The target is a DUF3630 domain-containing protein from Acidobacteriota, possibly one domain of it: MNSLRRFEILIPLQFNDGTEVSDDLISDALLEIVGEFGALSYYPNSVQGRWTNEDTVYIDRNSKIVIDIQNTPENIQWMRDYKARWKEKLDQLDLWLISYEIDVF
The starting binder is a nanobody: QVQLQESGGGLVQAGGSLRLSCAASGNIDSGTLMGWYRQAPGKEREFVAGIVRVFTLYADSVKGRFTISRDNAKNTVYLQMNSLKPEDTAVYYCAATRGSPESGYWGQGTQVTVSS

Computed backbone of the complex, before any changes:
Amino acid sequence: MNSLRRFEILIPLQFNDGTEVSDDLISDALLEIVGEFGALSYYPNSVQGRWTNEDTVYIDRNSKIVIDIQNTPENIQWMRDYKARWKEKLDQLDLWLISYEIDVF
Amino acid sequence: QVQLQESGGGLVQAGGSLRLSCAASGNIDSGTLMGWYRQAPGKEREFVAGIVRVFTLYADSVKGRFTISRDNAKNTVYLQMNSLKPEDTAVYYCAATRGSPESGYWGQGTQVTVSS
């Protein structure tokens, strides 16, 4: 009987150059997780930071995907691979992915 | 506590259409994926279509043929199934999943049978 592990990954809503990520591309990212694990929670309105370039205020926007899956090496590796694929697809220097064991009561 | 009840299944000839309904009782968190899964005899349950926030998601096998929609006033999710094929024959389950299918809410299933 394996414990559950929660994964949280932030999916940026803009490419590295500031252009917007399409809803279709976000949908593709969600579909990969649902296709593999059959579930997810999605939180679209997350503000990660604020920065200024010459009088223009820029706000980094992210959405967050949360999944609770069995705590296995295979699932951990799949999420590492997911992060690597989507880092490249979204032209990002890094994607934020964390995980931890959980109990669900 | 959330309970889900599917309806609208049945027997239909290939090329036909069916509309499935999933009525939910209780509050469902806004970040929750509500969707349809199906299981054919001897096969594993597979994702068909889902809705989370503004996004609609479709398995490749049904894209362009099935449409998911939601009526928040009725707390109901619908699956419009067009151009049905014998390969679509399965028990269709509605689910409200929150990160894990094990901690989600599942309906009892409704049979869809597509004859050639």
């Amino acid at each position: 009987m394996n414990s559950l592990r929660r994964f949280e990954i932030l999916i940026p809503l803009q490419f590295n150059d500031g252009t917007e990520v399409s809803d279709d591309l976000i949908s593709d990212a969600l579909l990969e997780i649902v296709g593999e694990f059959g579930a997810l929670s999605y939180y679209p309105n997350s503000v990660q930071g604020r920065w200024t370039n010459e009088d223009t205020v820029y706000i980094d926007r992210n959405s967050k995907i949360v999944i609770d899956i069995q705590n296995t090496p295979e699932n951990i590796q799949w999420m590492r691979d997911y992060k690597a694929r989507w880092k490249e697809k979204l032209d990002q220097l890094d994607l934020w992915l964390i995980s931890y064991e959980i109990d669900v009561f | 506590q959330v309970q889900l009840q599917e309806s609208g299944g049945g027997l239909v000839q290939a090329g036909g259409s069916l509309r499935l309904s999933c009525a939910a009782s209780g509050n469902i968190d806004s970040g929750t994926l509500m969707g349809w899964y199906r299981q054919a005899p001897g096969k594993e349950r597979e994702f068909v279509a889902g809705i989370v926030r503004v996004f609609t998601l479709y398995a490749d096998s049904v894209k362009g043929r099935f449409t998911i929609s939601r009526d928040n006033a009725k707390n109901t999710v619908y699956l419009q199934m067009n151009s049905l094929k014998p390969e679509d024959t399965a028990v269709y389950y509605c689910a409200a999943t929150r990160g894990s299918p094990e901690s989600g809410y599942w309906g009892q299933g409704t049979q869809v049978t597509v004859s050639s």
Nothing here was tested at the bench: the structures and the effects on binding alike are a model's predictions.

In our computational screen, L57I was predicted to leave binding roughly unchanged, so the starting design stayed the current lead. Residue 57 of the binder (residues are counted sequentially along each chain) sits in CDR2, against a helix of the target. Leu57 packed on the target's Ser27 and Leu30; Ile57 packed on Leu30 and Leu31 instead. The likely reason for the small effect is that the two side chains are equally greasy and nearly the same size.

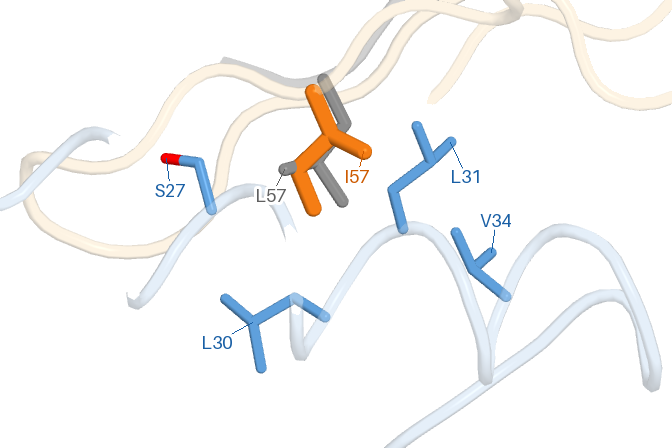
Close-up of L57I, with the old side chain in gray, the new one in orange and the target's Ser27, Leu30, Leu31 and Val34 in blue. In every panel, a dashed line is a polar contact in that particular model; the description keeps to bonds found in a majority of the models.

Computed R53K vs. the current lead: flat for predicted binding, and the lead was kept. Arg53, also in CDR2, lay against the target's Tyr42, in a strand, and Pro44, in a loop. Lys53 touched the same two residues. Both side chains are long and positively charged, which probably explains why so little changed.

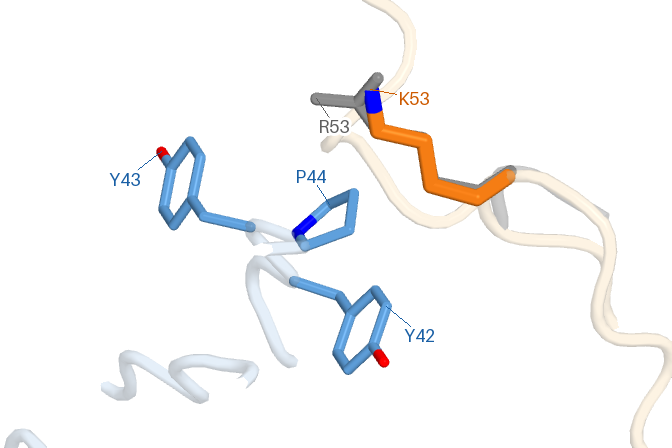
Close-up of R53K beside the target's Tyr42, Tyr43 and Pro44.

One would expect the G99Y mutant, compared with the current lead, to bind the target more tightly, and it became the new lead. Residue 99 is in CDR3, over the target's strands. Gly99 offered only its backbone, hydrogen-bonded to the target's Ser41 and Asp68. Tyr99 kept both bonds, packed on Arg6, Ser41, Val66 and Asp68, and added a hydrogen bond to Tyr43. The gain plausibly came from having a side chain where glycine has none.

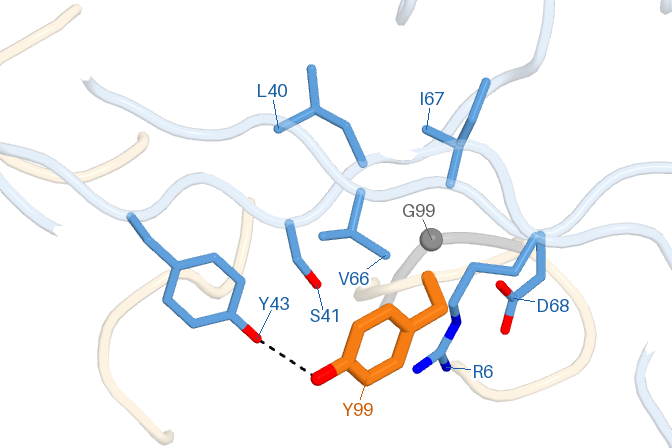
Close-up of G99Y with the target's Arg6, Leu40, Ser41, Tyr43, Val66, Ile67 and Asp68.

Judged against the current lead, the Y99S mutant's predicted hold on the target was neither firmer nor looser, so Tyr99 stayed. Ser99 gave up the packing on the target's Arg6 and Ser41 and the bond to Tyr43. In exchange it formed hydrogen bonds to Arg6 and Asp68 and packed on Val66, Ile67 and Asp68, while the backbone bonds to Ser41 and Asp68 survived. A small polar side chain seemingly made up for the lost aromatic surface.

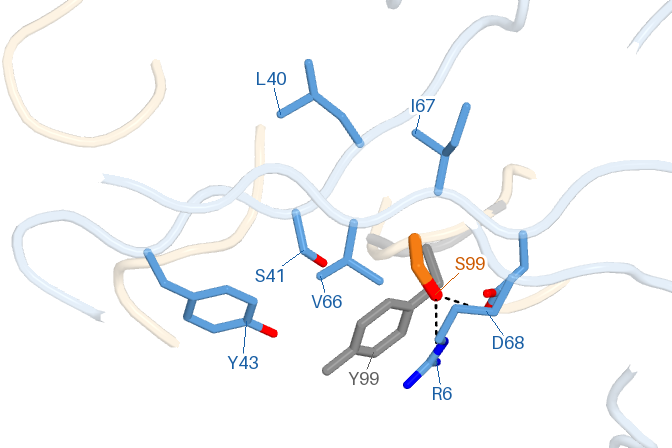
Close-up of Y99S with the target's Arg6, Leu40, Ser41, Tyr43, Val66, Ile67 and Asp68.

Predicted effect on affinity, G31N: beneficial, and this mutant became the current lead. Residue 31 lies in CDR1, where Gly31 paired backbone to backbone with the target's Tyr42. Asn31 kept that pairing and also packed on Tyr42 and Tyr43. Nearby, the binder's Arg98 gained a backbone pairing with the target's Ser41, while Tyr99 lost its own backbone bond to that residue. The added side-chain contact probably helped.

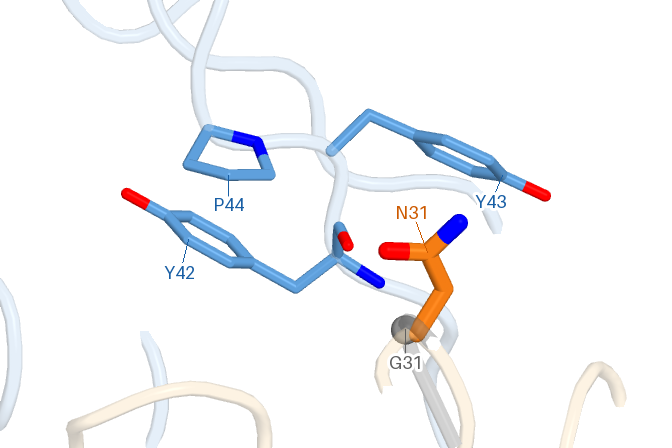
Close-up of G31N beside the target's Tyr42, Tyr43 and Pro44.

The interface with the target after A59L was predicted to be about as stable as before, and the lead did not change. Residue 59 is at the edge of CDR2. Ala59 made only marginal contact with the target's Leu31, and the larger Leu59 did no better, although the binder's Leu57 now reached Leu31 as well. A position this remote from the target probably has little to offer, even to a bigger greasy side chain.

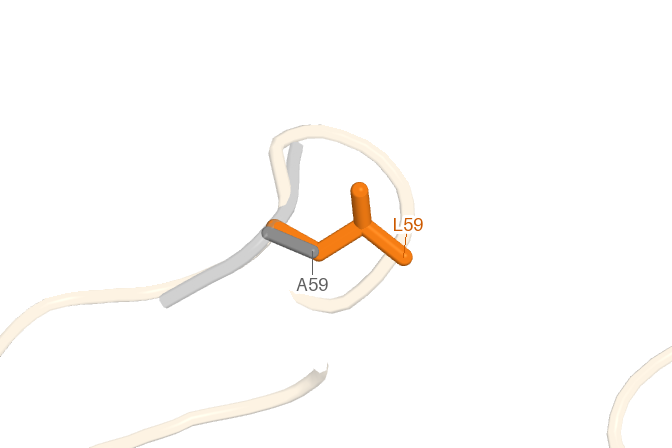
Close-up of A59L, where no target residue is close enough to be drawn.

In our computational screen, N31L was predicted to weaken binding severely, and Asn31 was retained. Leu31 still packed on the target's Tyr43, but the backbone pairing with Tyr42 and the packing on it were gone. So was the pairing between the binder's Arg98 and the target's Ser41. Leucine is nonpolar and cannot hydrogen-bond through its side chain, which may make it a poor fit for this spot.

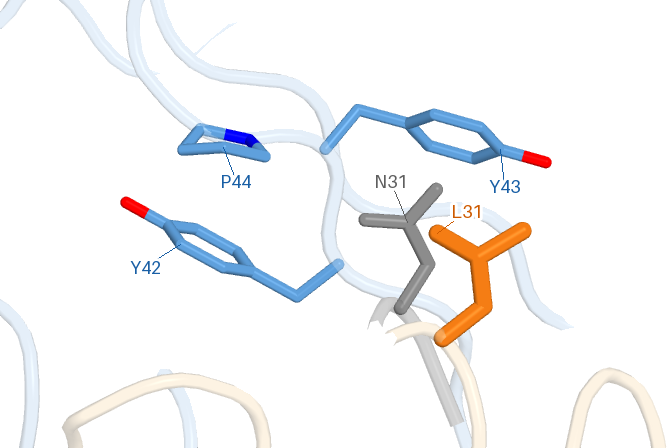
Close-up of N31L beside the target's Tyr42, Tyr43 and Pro44.

Computed R98N vs. the current lead: flat for predicted binding, so the lead carried on with Arg98. In CDR3, Arg98 paired through its backbone with the target's Leu40 and Ser41 and hydrogen-bonded to Tyr43. Asn98 had only faint contact with Ala39, Leu40 and Ser41. The contacts alone would suggest a loss, so they do not explain this result.

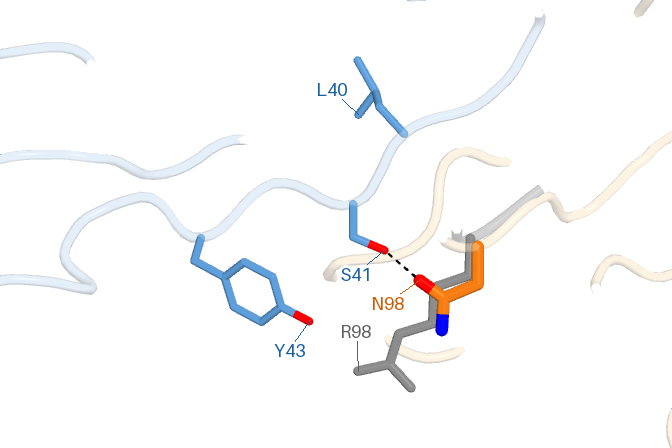
Close-up of R98N with the target's Leu40, Ser41 and Tyr43.

One would expect the T97V mutant to bind the target just as tightly as the current lead, which therefore stood. Thr97, in CDR3, packed on the target's Ala39, in a loop, and Val97 did the same. The two side chains are close in size, so the swap of a hydroxyl for a methyl group apparently mattered little.

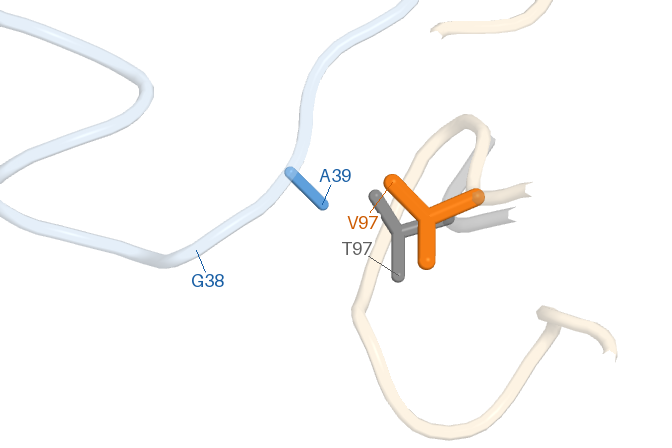
Close-up of T97V beside the target's Gly38 and Ala39.

Judged against the current lead, the L57Y mutant's predicted hold on the target was far looser, and Leu57 was kept. Tyr57 packed on the target's Ser27, Leu30 and Leu31, one residue more than Leu57 had touched. Elsewhere, the binder's Tyr37 lost its packing on Gly38 and Phe47 its packing on Leu31, while Leu33 gained Ala39 and Phe55 gained Ser27. The bulkier ring may have disturbed its neighbors.

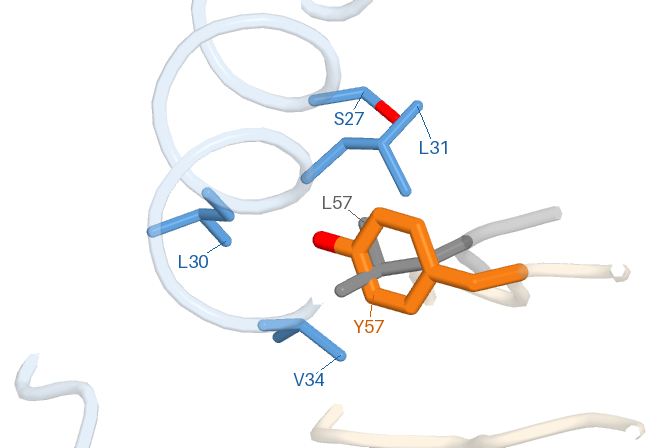
Close-up of L57Y with the target's Ser27, Leu30, Leu31 and Val34.

Predicted effect on affinity, F55W: detrimental, so the lead kept Phe55. This CDR2 residue packed on the target's Asp23, Ile26 and Leu30, all in helices, and on Tyr42. Trp55 held all four and added a hydrogen bond to Tyr42, and the binder's Lys63 gained a salt bridge with Asp28. The contact list thus looks richer, not poorer, and does not account for the loss; the greater bulk of tryptophan is one possible cause.

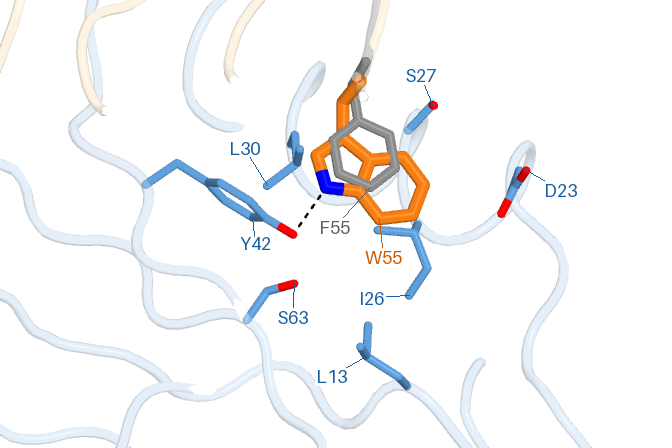
Close-up of F55W with the target's Leu13, Asp23, Ile26, Ser27, Leu30, Tyr42 and Ser63.

The interface with the target after F55S was predicted to be much less stable, and the mutant was dropped. The model could not place Ser55 reliably, so its contacts cannot be compared with those of Phe55. Still, serine is small and polar, and probably cannot replace a large aromatic side chain against this mostly greasy patch.

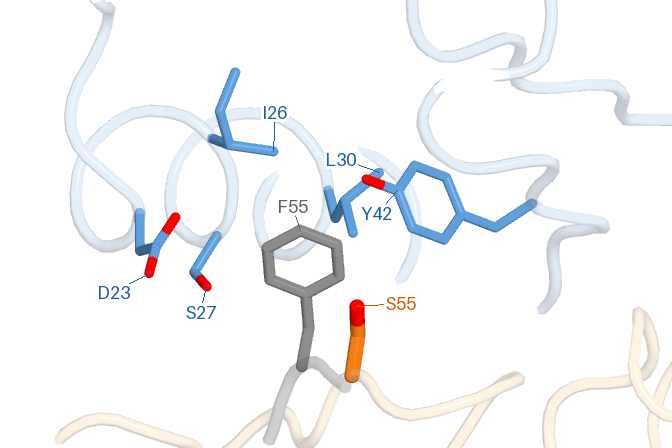
Close-up of F55S with the target's Asp23, Ile26, Ser27, Leu30 and Tyr42.

In our computational screen, F55V was predicted to weaken binding, leaving the current lead in place. Val55 packed on the target's Ser27, Leu30 and Tyr42, but no longer on Asp23 or Ile26. Valine is greasy like phenylalanine but smaller, so it likely covers less of the surface.

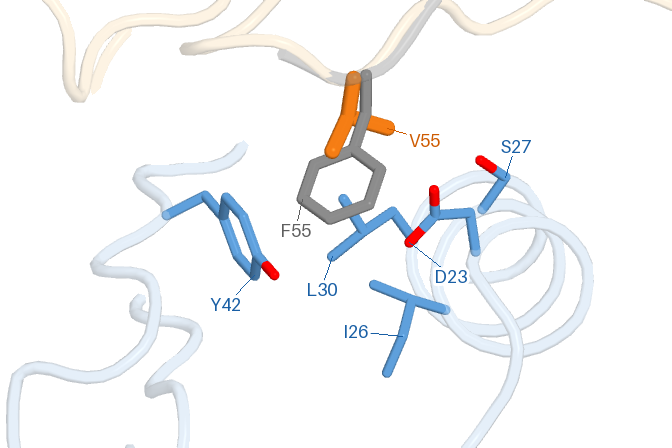
Close-up of F55V with the target's Asp23, Ile26, Ser27, Leu30 and Tyr42.

Computed Y99F vs. the current lead: flat for predicted binding, and Tyr99 remained. Phe99 packed on the same target residues, Arg6, Ser41, Val66 and Asp68, and kept the backbone pairing with Asp68. Only the hydrogen bond to Tyr43 disappeared, as expected once the hydroxyl was removed. That bond seems to contribute little.

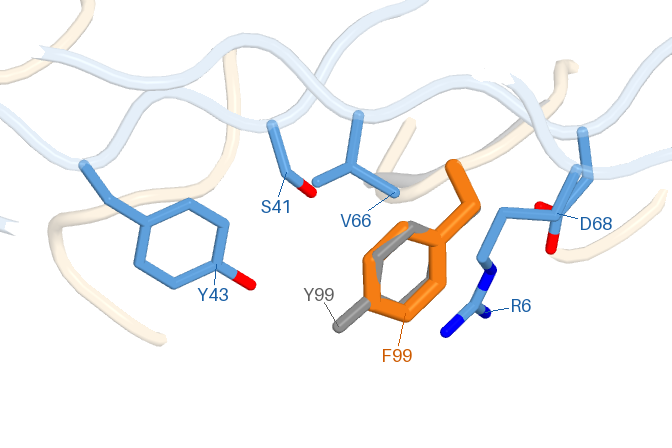
Close-up of Y99F with the target's Arg6, Ser41, Tyr43, Val66 and Asp68.

One would expect the R53D mutant, compared with the current lead, to bind the target more tightly, and it took over as the lead. Asp53 packed on the target's Tyr42 and Pro44, exactly as Arg53 had. The listed contacts therefore do not explain the gain. The switch from positive to negative charge may be responsible, but no salt bridge appeared to confirm it.

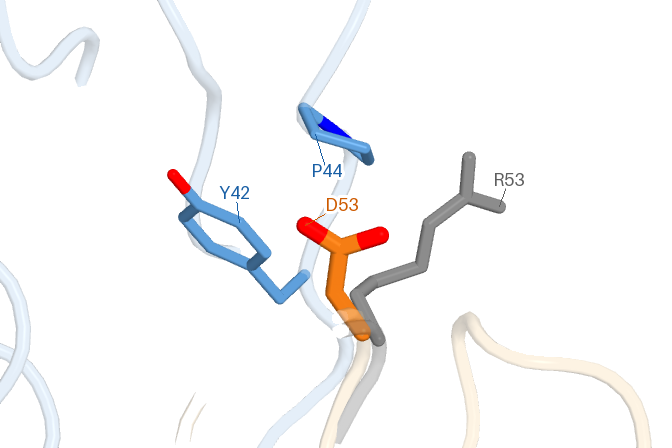
Close-up of R53D beside the target's Tyr42 and Pro44.

Judged against the current lead, the R98G mutant's predicted hold on the target was firmer, and it became the new lead. Arg98 was now modelled with a single backbone pairing, to the target's Leu40; Gly98 paired with both Leu40 and Ser41. The binder's Leu33 also gained packing and a backbone pairing with Leu40, and Phe55 gained packing on Ser27. Having no side chain, glycine may let the loop settle closer to the strand.

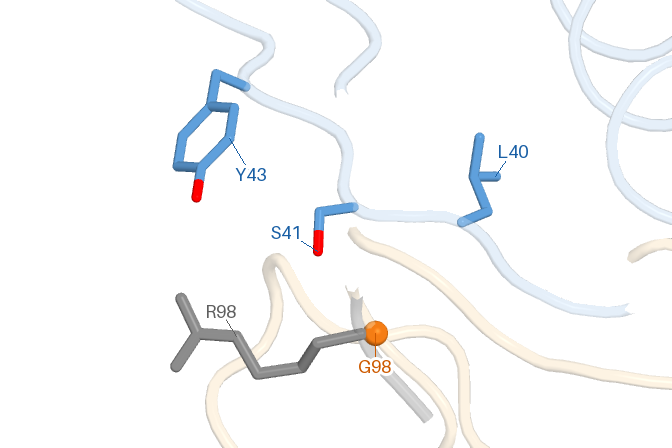
Close-up of R98G with the target's Leu40, Ser41 and Tyr43.

Predicted effect on affinity, L57A: strongly detrimental, so Leu57 was retained. Ala57 packed only on the target's Leu31, losing Ser27 and Leu30. New backbone bonds arose from the binder's Thr56 to Ser27, Thr97 to Leu40 and Gly98 to Ser41, but Tyr99 lost its backbone bond to Ser41, and Pro101 its packing on Gly38 and Ala39. Alanine is probably too small to fill the space leucine occupied.

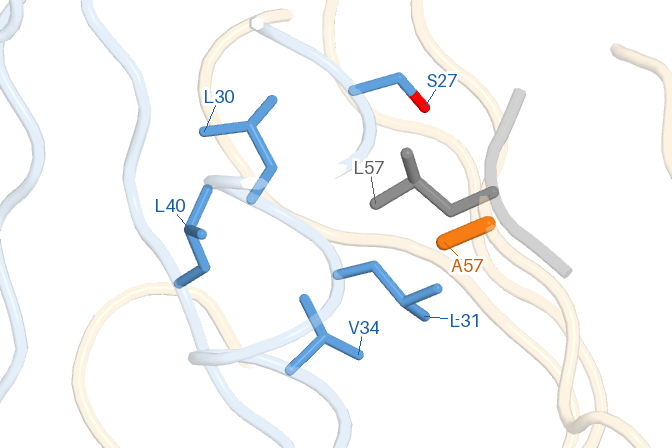
Close-up of L57A with the target's Ser27, Leu30, Leu31, Val34 and Leu40.

The interface with the target after Y99V was predicted to be about as stable as before, and the lead kept Tyr99. Val99 packed on the target's Val66, Ile67 and Asp68 and held the backbone bonds to Ser41 and Asp68, but lost Arg6 and the bond to Tyr43. Some contacts made by the binder's Leu33, Thr97 and Gly98 went too. Val66 and Ile67 are themselves greasy, which may be why valine was tolerated.

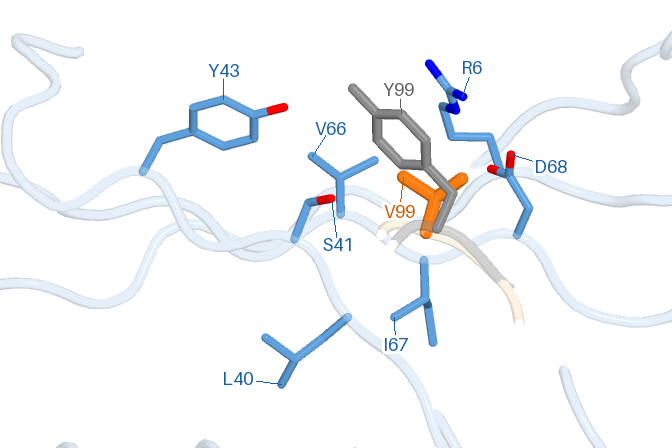
Close-up of Y99V with the target's Arg6, Leu40, Ser41, Tyr43, Val66, Ile67 and Asp68.

In our computational screen, L57Y, made this time on the lead carrying Asp53 and Gly98, was predicted to weaken binding severely, and Leu57 stayed. Tyr57 hydrogen-bonded to the backbone of the target's Ser27 and packed on Leu31, but lost Leu30. The binder's Leu33, Tyr37 and Phe47 also lost packing, on Leu40, Gly38 and Leu31 respectively. As before, tyrosine's size is the likeliest problem.

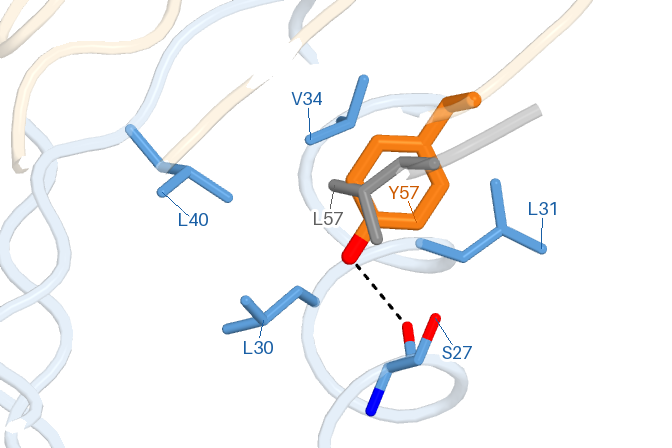
Close-up of L57Y with the target's Ser27, Leu30, Leu31, Val34 and Leu40.

The best design overall was the lead set by R98G, which carries G31N, R53D, R98G and G99Y and was predicted to bind far more tightly than the starting nanobody: QVQLQESGGGLVQAGGSLRLSCAASGNIDSNTLMGWYRQAPGKEREFVAGIVDVFTLYADSVKGRFTISRDNAKNTVYLQMNSLKPEDTAVYYCAATGYSPESGYWGQGTQVTVSS

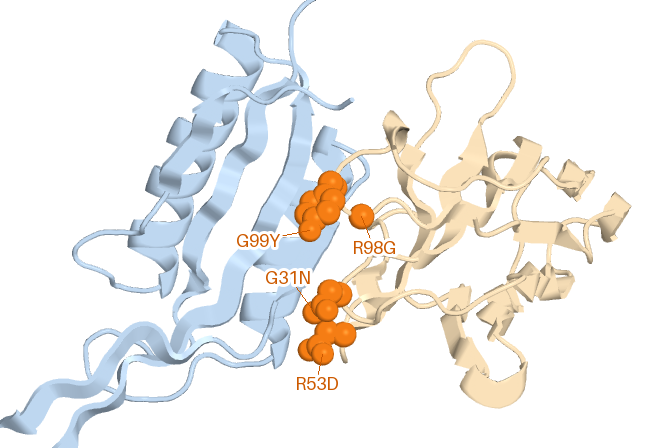
The whole final complex, with the target in pale blue, the binder in pale orange and the side chains that differ from the start as orange spheres.

Taken together, the predictions favor a binder that sets greasy CDR2 side chains against the target's helices and lines up CDR1 and CDR3 along its strands. Position 55 carried much of the interface and favored phenylalanine: tryptophan, valine and especially serine all scored as losses. Position 57 favored a mid-sized aliphatic side chain, leucine or isoleucine, with alanine apparently too small and tyrosine too large.

At position 31, asparagine was favored over glycine and strongly over leucine, so a polar side chain that preserves the backbone pairing with Tyr42 looks wise. Position 99 wanted some side chain rather than glycine's none, but was relaxed about which: tyrosine, phenylalanine, serine and valine came out about level. At position 98, glycine was favored over arginine, while asparagine brought no gain. At position 53, aspartate was favored over arginine and lysine was no improvement, which hints at a role for charge that the contacts do not confirm. Glycine 98 was tried only with Asp53 already present, so its benefit might depend on that partner. Positions 59 and 97 gave no gain from the one change tried at each.

What to avoid, on these predictions, is a greasy side chain at 31, a small or polar one at 55, and anything much smaller or bulkier than leucine at 57. A longer list of contacts is not a safe guide either, since F55W added contacts and was still predicted to bind more weakly.